Target, the ribosomal processing cysteine protease Prp from Coprococcus catus (possibly one domain of it): MISVTVYKDKNNHYTGFRCDGHAEYAEPGEDIVCSAVSVLTLNTCNAIEALTEDAFSVGADQETGLVDFDFDDVPGHDAALLIDALVIGMQSLAEQYSEFIHFEIEEV

Starting design, a 71-residue minibinder: SEKEERRYLLFQVALDNFEKYASGAGVDESYQLLRSFILSQAPLFEGEEDKYEKLKSRLENIYDDVLRRNQ

Predicted complex (target, then binder):
């Protein structure tokens, strides 16, 4: 199962997101879902970089095999809107592929 | 530049994930999706053509390996 978590602080500002998986074995059908998640996350990171001046860091954790994105500071309007778009896309994927994706928003 | 290295890293992570999960019935669709996306992103790699060619080659190598395993 692929887990996608978007993080907000106590003031309802986005702080980042994480995509990870329990990756001892790929289940049948997970490869399509993994690629869709990868494209959404990659496009969002590229858009934030190209269209905003917000600073962020990205890491990969080999144990989880997915992306860990963190804003350096509170994101501006445009970066937050791009995360809103990511949330819409991930919610749609999680609804369609509920066996393979768990999506949530978590307060940190 | 730091932005260019970060962009390259993000694409490499996407390929890492494809390689990890590319064993199911949907591998052809996954490959075509990633290939189409990487091809659409060529303008982001102006001045970085070596890295772009490496990403494309890596995707093809992962797919070729999966096809060989599934023969």
């Amino acid at each position: 199962m692929i887990s996608v978590t978007v993080y907000k602080d106590k003031n309802n500002h986005y702080t980042g997101f994480r995509c990870d998986g329990h990756a001892e074995y790929a289940e049948p059908g997970e490869d399509i879902v993994c690629s869709a998640v990868s494209v959404l996350t990659l496009n969002t990171c590229n858009a934030i970089e190209a269209l905003t001046e917000d600073a962020f860091s990205v890491g990969a954790d080999q144990e989880t095999g997915l992306v860990d994105f963190d804003f350096d500071d509170v994101p501006g309007h445009d970066a937050a809107l791009l995360i809103d778009a990511l949330v819409i896309g991930m919610q749609s994927l999680a609804e369609q592929y509920s066996e393979f994706i768990h999506f949530e928003i978590e307060e940190v | 530049s730091e932005k260019e290295e970060r962009r390259y890293l993000l694409f490499q992570v996407a390929l890492d994930n494809f390689e990890k999960y590319a064993s199911g019935a949907g591998v052809d669709e996954s490959y075509q999706l990633l290939r189409s996306f990487i091809l659409s992103q060529a303008p982001l790699f102006e001045g970085e053509e070596d890295k772009y060619e490496k990403l494309k080659s890596r995707l093809e190598n992962i797919y070729d390996d999966v096809l060989r395993r599934n023969q």

The site combines helical target residues between E30 and E49, strand residues such as F56 and V58, and adjoining loops. The binder's first helix runs from target E49, which pairs with R6 and R7, past target L42 to target E30. A loop then leads into the second helix, which lies along target I32 to N46.

All structures and binding changes here are computational predictions, not observations. Each round substitutes residues in the reference, the best design so far, and is compared with it.

## Round 1: Y21→R

With Y21→R in the first helix, the design ranks better and becomes the reference. Tyrosine packs against target A26, E30 and C34. Arginine still touches A26 and C34, reaches target I2 and H22, hydrogen-bonds to the backbone of target G21 and H22, and forms a salt bridge with E30. A long, positively charged side chain probably suits this acidic spot better than a ring.

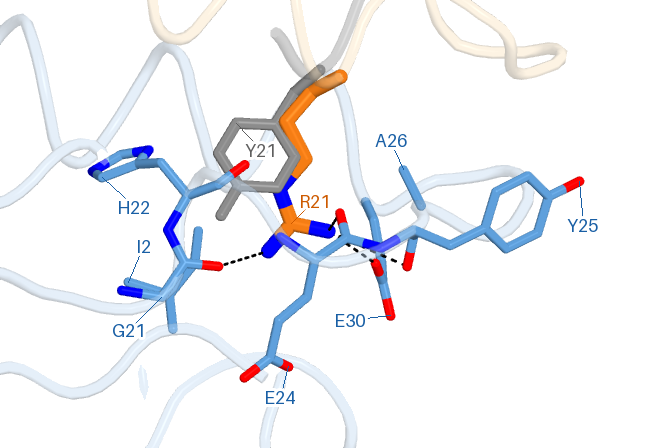
Y21→R near target G21, H22 and E30, with the old side chain gray, the new one orange and target residues blue. These views use one predicted model apiece and draw its polar contacts as dashes; the discussion ignores those that don't recur across predictions.

## Round 2: D16→S and G26→S

D16→S in the first helix and G26→S in the loop together rank better, and both are carried forward. Serine 16 keeps the aspartate's hydrogen bond and packing with target Q62. Glycine 26 only grazes target D31 and I32, whereas serine packs on I32 and hydrogen-bonds to its backbone. That new anchor is a plausible source of the gain, though this round cannot separate the substitutions.

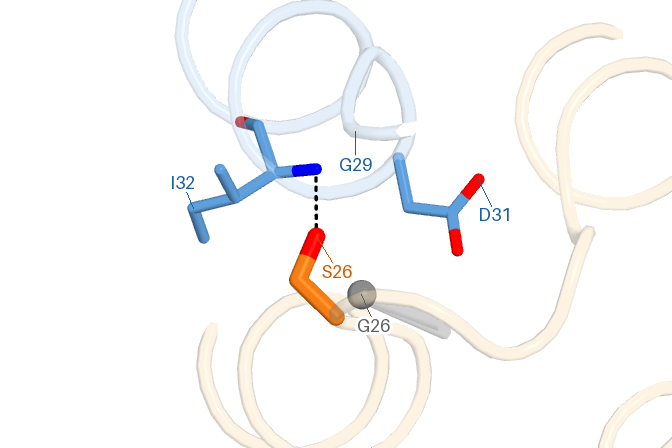
G26→S beside target G29, D31 and I32.

## Round 3: S23→T

The loop substitution S23→T ranks about the same and is not adopted. Serine hydrogen-bonds to target D31 through both side chain and backbone, while threonine only brushes target A26, E27 and D31. Those bonds appear to be dispensable here.

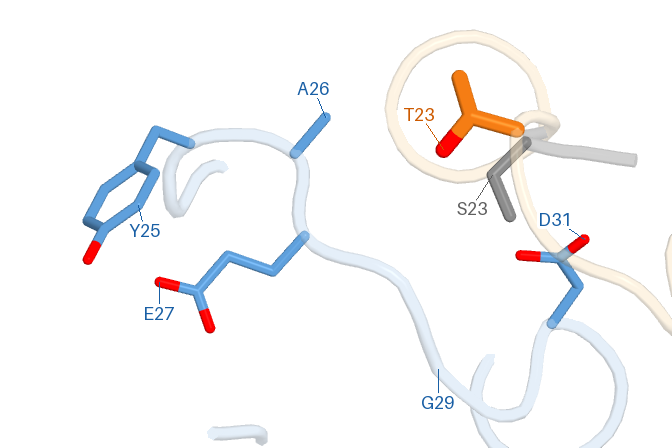
S23→T near target A26, E27 and D31.

## Round 4: E29→D and L34→P

Combining E29→D and L34→P in the second helix ranks far worse, so the reference stands. In the reference, E29 hardly reaches target I32 and L34 rests on target S35. The variant has no reliable predicted pose. Proline lacks the backbone hydrogen that a helix needs, making it the likelier cause, although neither substitution is tested alone.

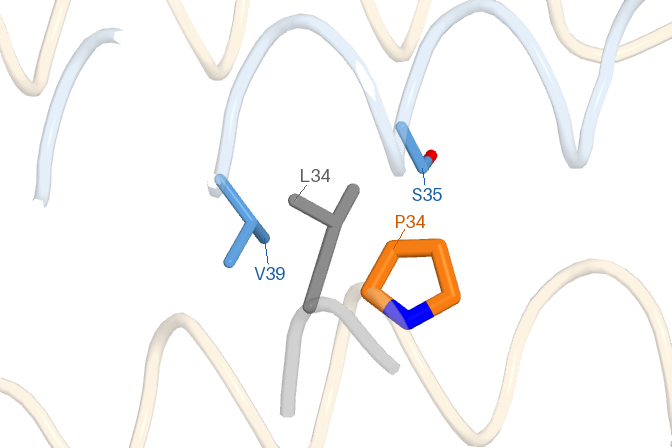
L34→P near target S35 and V39, with the variant laid onto the earlier design's pose.

## Round 5: L10→G and R21→P

The design with L10→G and R21→P ranks far worse and is dropped. The model cannot place it on the target with confidence. Glycine removes a leucine that packs among target L42, C45, V58 and V67, and proline removes the salt bridge to target E30. Both residues also tend to destabilize helices, so either could be responsible.

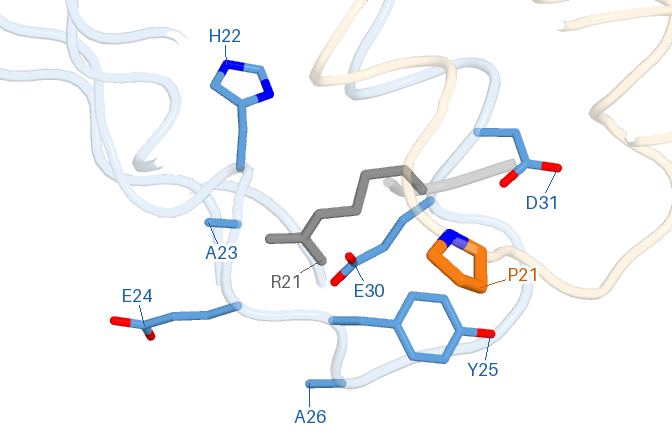
R21→P near target H22, E30 and D31, with the variant laid onto the earlier design's pose.

## Round 6: S16→Y

S16→Y ranks worse, leaving serine in place. Tyrosine spreads over target Q62 through G65 and bonds to the E63 backbone, but gives up serine's hydrogen bond to Q62. Binder A14 also loses its packing on target L42. The bulky ring may shift the helix, at a cost its broader contact does not repay.

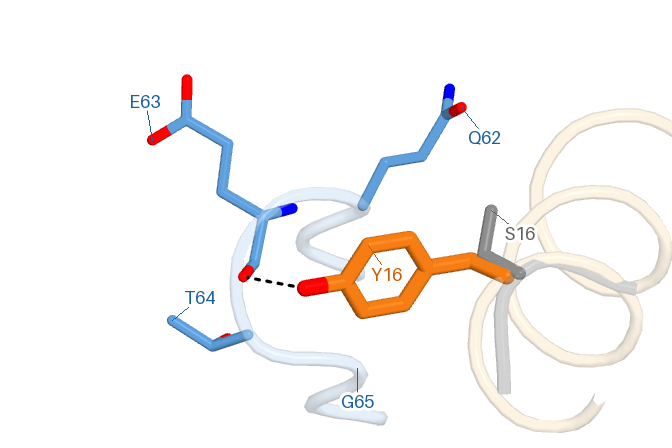
S16→Y against target Q62, E63, T64 and G65.

## Round 7: F11→Y and S23→T

Pairing F11→Y with S23→T ranks better, and this design becomes the reference. In the first helix, tyrosine keeps phenylalanine's packing on target L42 and adds a hydrogen bond to target N46. Threonine again loses serine's bonds to target D31. Since S23→T alone makes little difference on the same reference, the gain probably comes from tyrosine's hydroxyl finding a polar partner.

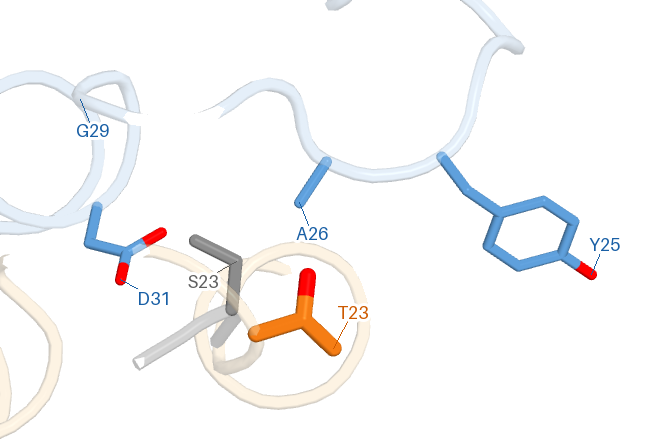
S23→T near target A26, G29 and D31.

## Round 8: G24→A and Q32→E

G24→A in the loop and Q32→E in the second helix rank better as a pair, and both are kept. Alanine loses glycine's backbone hydrogen bond to target D31, and binder position 32 has no stable target contact before or after. Elsewhere, binder N17 and K20 gain bonds to the backbone of target G65 and T64, while other bonds disappear. The contacts do not clearly explain the result.

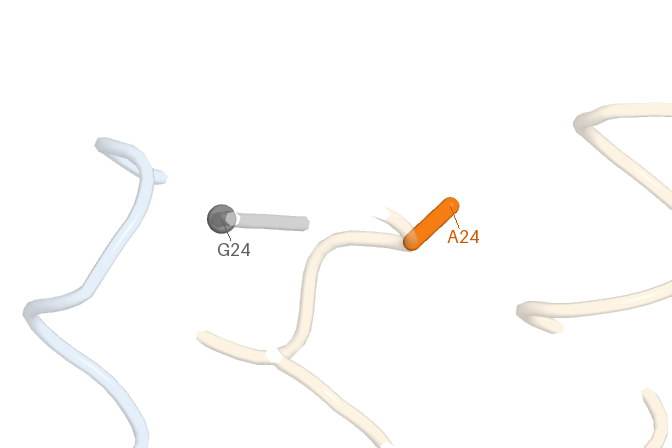
G24→A with the old binder laid onto the new pose and no target residue close enough to draw.

## Round 9: R21→N and F37→V

With R21→N and F37→V, the design ranks far worse and is set aside. Asparagine bonds to the backbone of target A23 but loses the salt bridge to target E30 and the packing on target I2. In the second helix, valine retains phenylalanine's contact with target V39 but not with L42. Both side chains may be too short, and their shares of the loss are unknown.

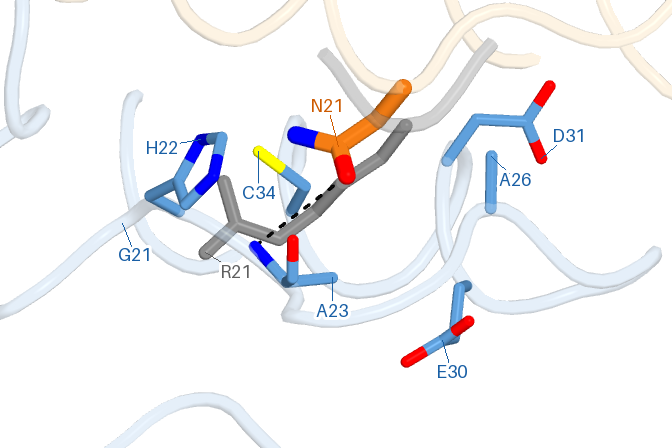
R21→N near target A23, E30, D31 and C34.

## Round 10: T23→N and S30→Y

T23→N together with S30→Y ranks far worse, and neither is kept. In the reference, T23 touches target A26 and bonds through its backbone to target D31. S30, early in the second helix, bonds to target D31 and S35 and packs on I32. The variant's placement is uncertain. Tyrosine may not fit the space serine occupies, though asparagine could also contribute.

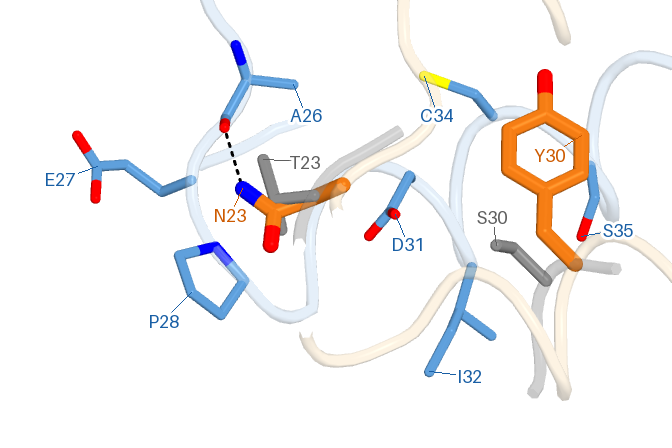
S30→Y and T23→N near target A26, D31, I32 and S35.

## Round 11: L33→I

L33→I in the second helix ranks better and gives the new reference. Leucine packs against target S35, A36 and V39, whereas isoleucine contacts only S35. The differently branched side chain might sit more comfortably, but the contacts do not account for the improvement.

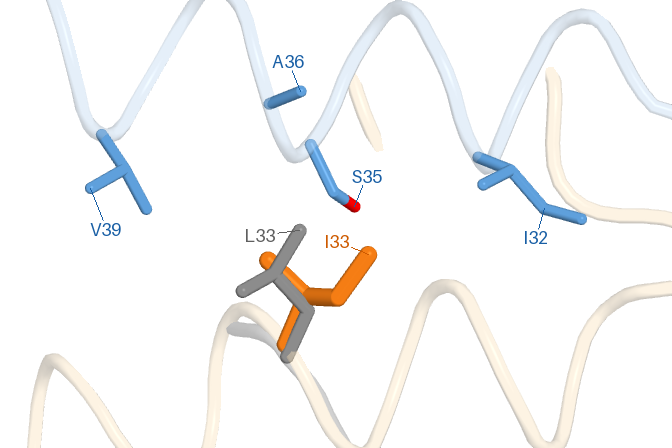
L33→I near target S35, A36 and V39.

## Round 12: R7→A and F37→L

The combination of R7→A and F37→L ranks far worse and is discarded. No dependable pose emerges. Alanine cannot make R7's salt bridge to target E49, and leucine replaces a ring that covers target V39, L42 and N43. Both rounds that shrink F37 fare badly, but each includes another substitution, so the need for the ring remains an inference.

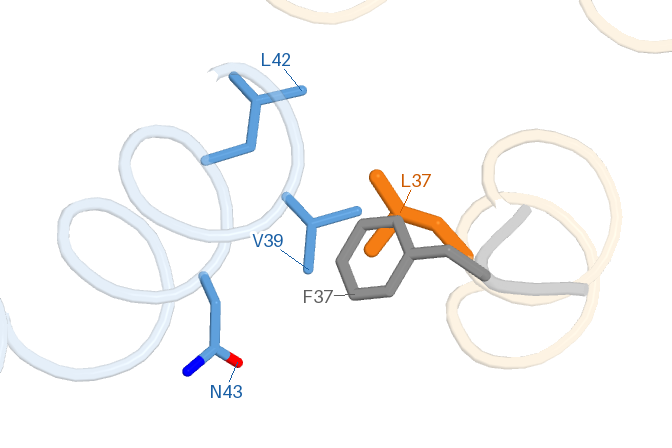
F37→L beside target V39, L42 and N43.

## Round 13: R6→H and R21→Q

R6→H with R21→Q ranks far worse, so both arginines stay. Histidine packs on target S57 and V58 but loses the salt bridge to target E49 and the bond to the backbone of target F56. Glutamine touches target D31 and C34 without pairing with E30. Losing a charged anchor at each end of the first helix probably explains the drop.

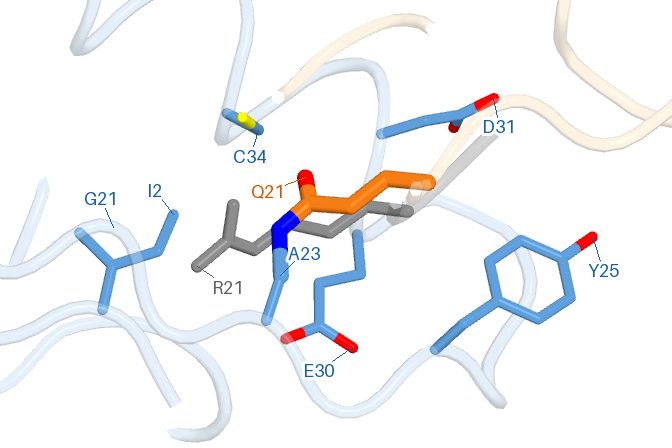
R21→Q near target E30, D31 and C34.

## Round 14: R21→F

On its own, R21→F ranks worse and is not retained. Phenylalanine packs against much the same surface as arginine, including target I2, E30, D31 and C34, but cannot form the salt bridge. As with the original tyrosine, packing seems unable to replace positive charge here.

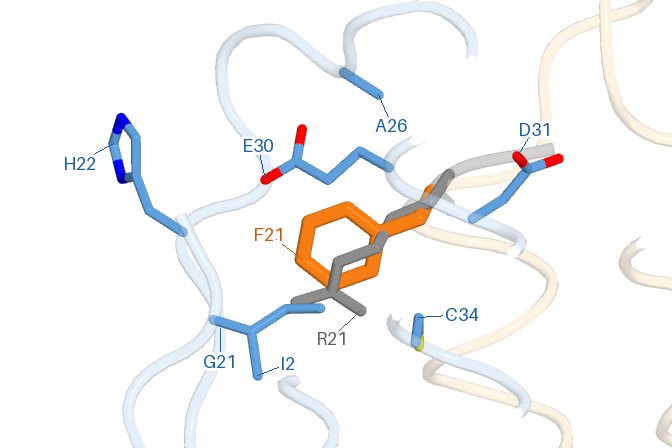
R21→F among target I2, E30, D31 and C34.

## Round 15: S26→H

Making the loop substitution S26→H ranks far worse, and the reference is unchanged. Histidine keeps serine's contacts with target I32 and the G29 backbone and reaches P28, but loses the hydrogen bond to target D31. Binder S30 also loses its bond to D31 and its packing on I32. The larger ring probably disturbs this closely fitted arrangement.

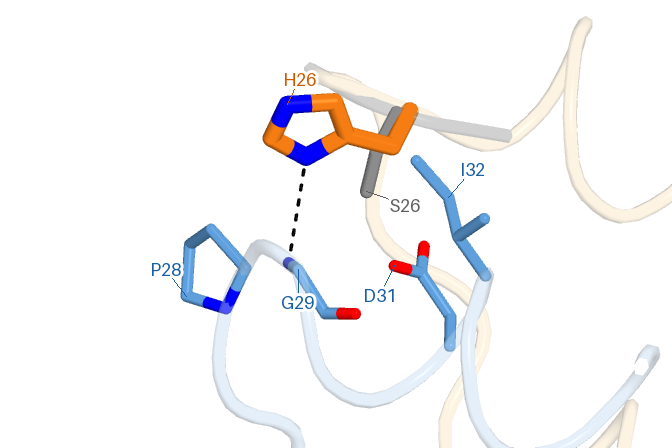
S26→H among target P28, G29, D31 and I32.

## Round 16: R21→F and S26→G

The design carrying R21→F and S26→G ranks far worse and is not adopted. Phenylalanine again packs broadly without a salt bridge. Glycine gives up serine's bonds to target G29 and D31, and binder S30 again loses its bond to D31 and its packing on I32. The drop exceeds that for R21→F alone, suggesting that serine 26 contributes in its own right.

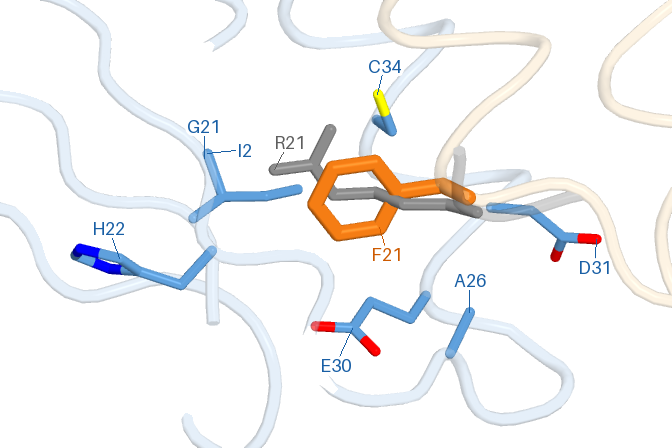
R21→F near target I2, A26, E30 and C34.

## Final design

The best design overall comes from round 11 and ranks far better than the start, with a confidently predicted interface. It carries F11→Y, D16→S, Y21→R, S23→T, G24→A, G26→S, Q32→E and L33→I.

Final sequence: SEKEERRYLLYQVALSNFEKRATAASVDESYEILRSFILSQAPLFEGEEDKYEKLKSRLENIYDDVLRRNQ

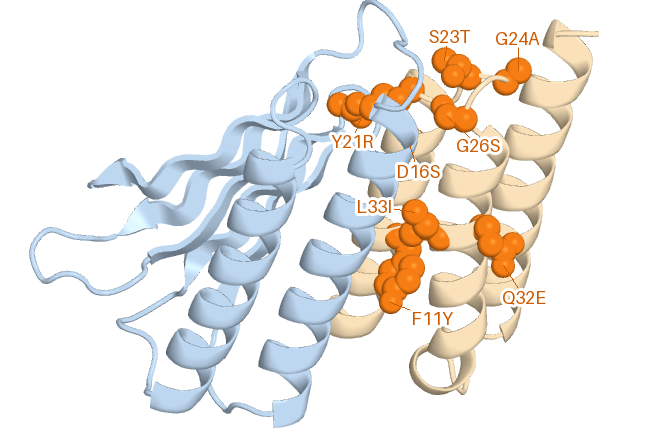
The final complex, with the target pale blue, the binder pale orange and side chains that differ from the start as orange spheres.

## What the target wants

The predictions favor positive charge at both ends of the binder's first helix. The evidence is clearest for R21, which pairs with target E30 and outranks both aromatic residues tried there. R6 and R7 pair with target E49, though they are replaced only alongside other substitutions.

Between these anchors, the favored design places hydrophobic L10 against target C45, V58 and V67, and aromatic F37 against target V39, L42 and N43, neither tested alone. Tyrosine at binder position 11 combines packing on target L42 with a hydrogen bond to N46. Isoleucine is preferred to leucine at position 33, for unclear reasons.

Small hydrogen-bonding side chains appear to suit the close approaches, with binder S16 at target Q62 and binder S26 and S30 around target D31 and I32. Position 23 accepts serine or threonine. The predictions argue against bulky rings at binder positions 16, 26 and probably 30, glycine at 26, and uncharged residues at 21. Less directly, they also discourage smaller residues at 10 and 37 and proline within the helices.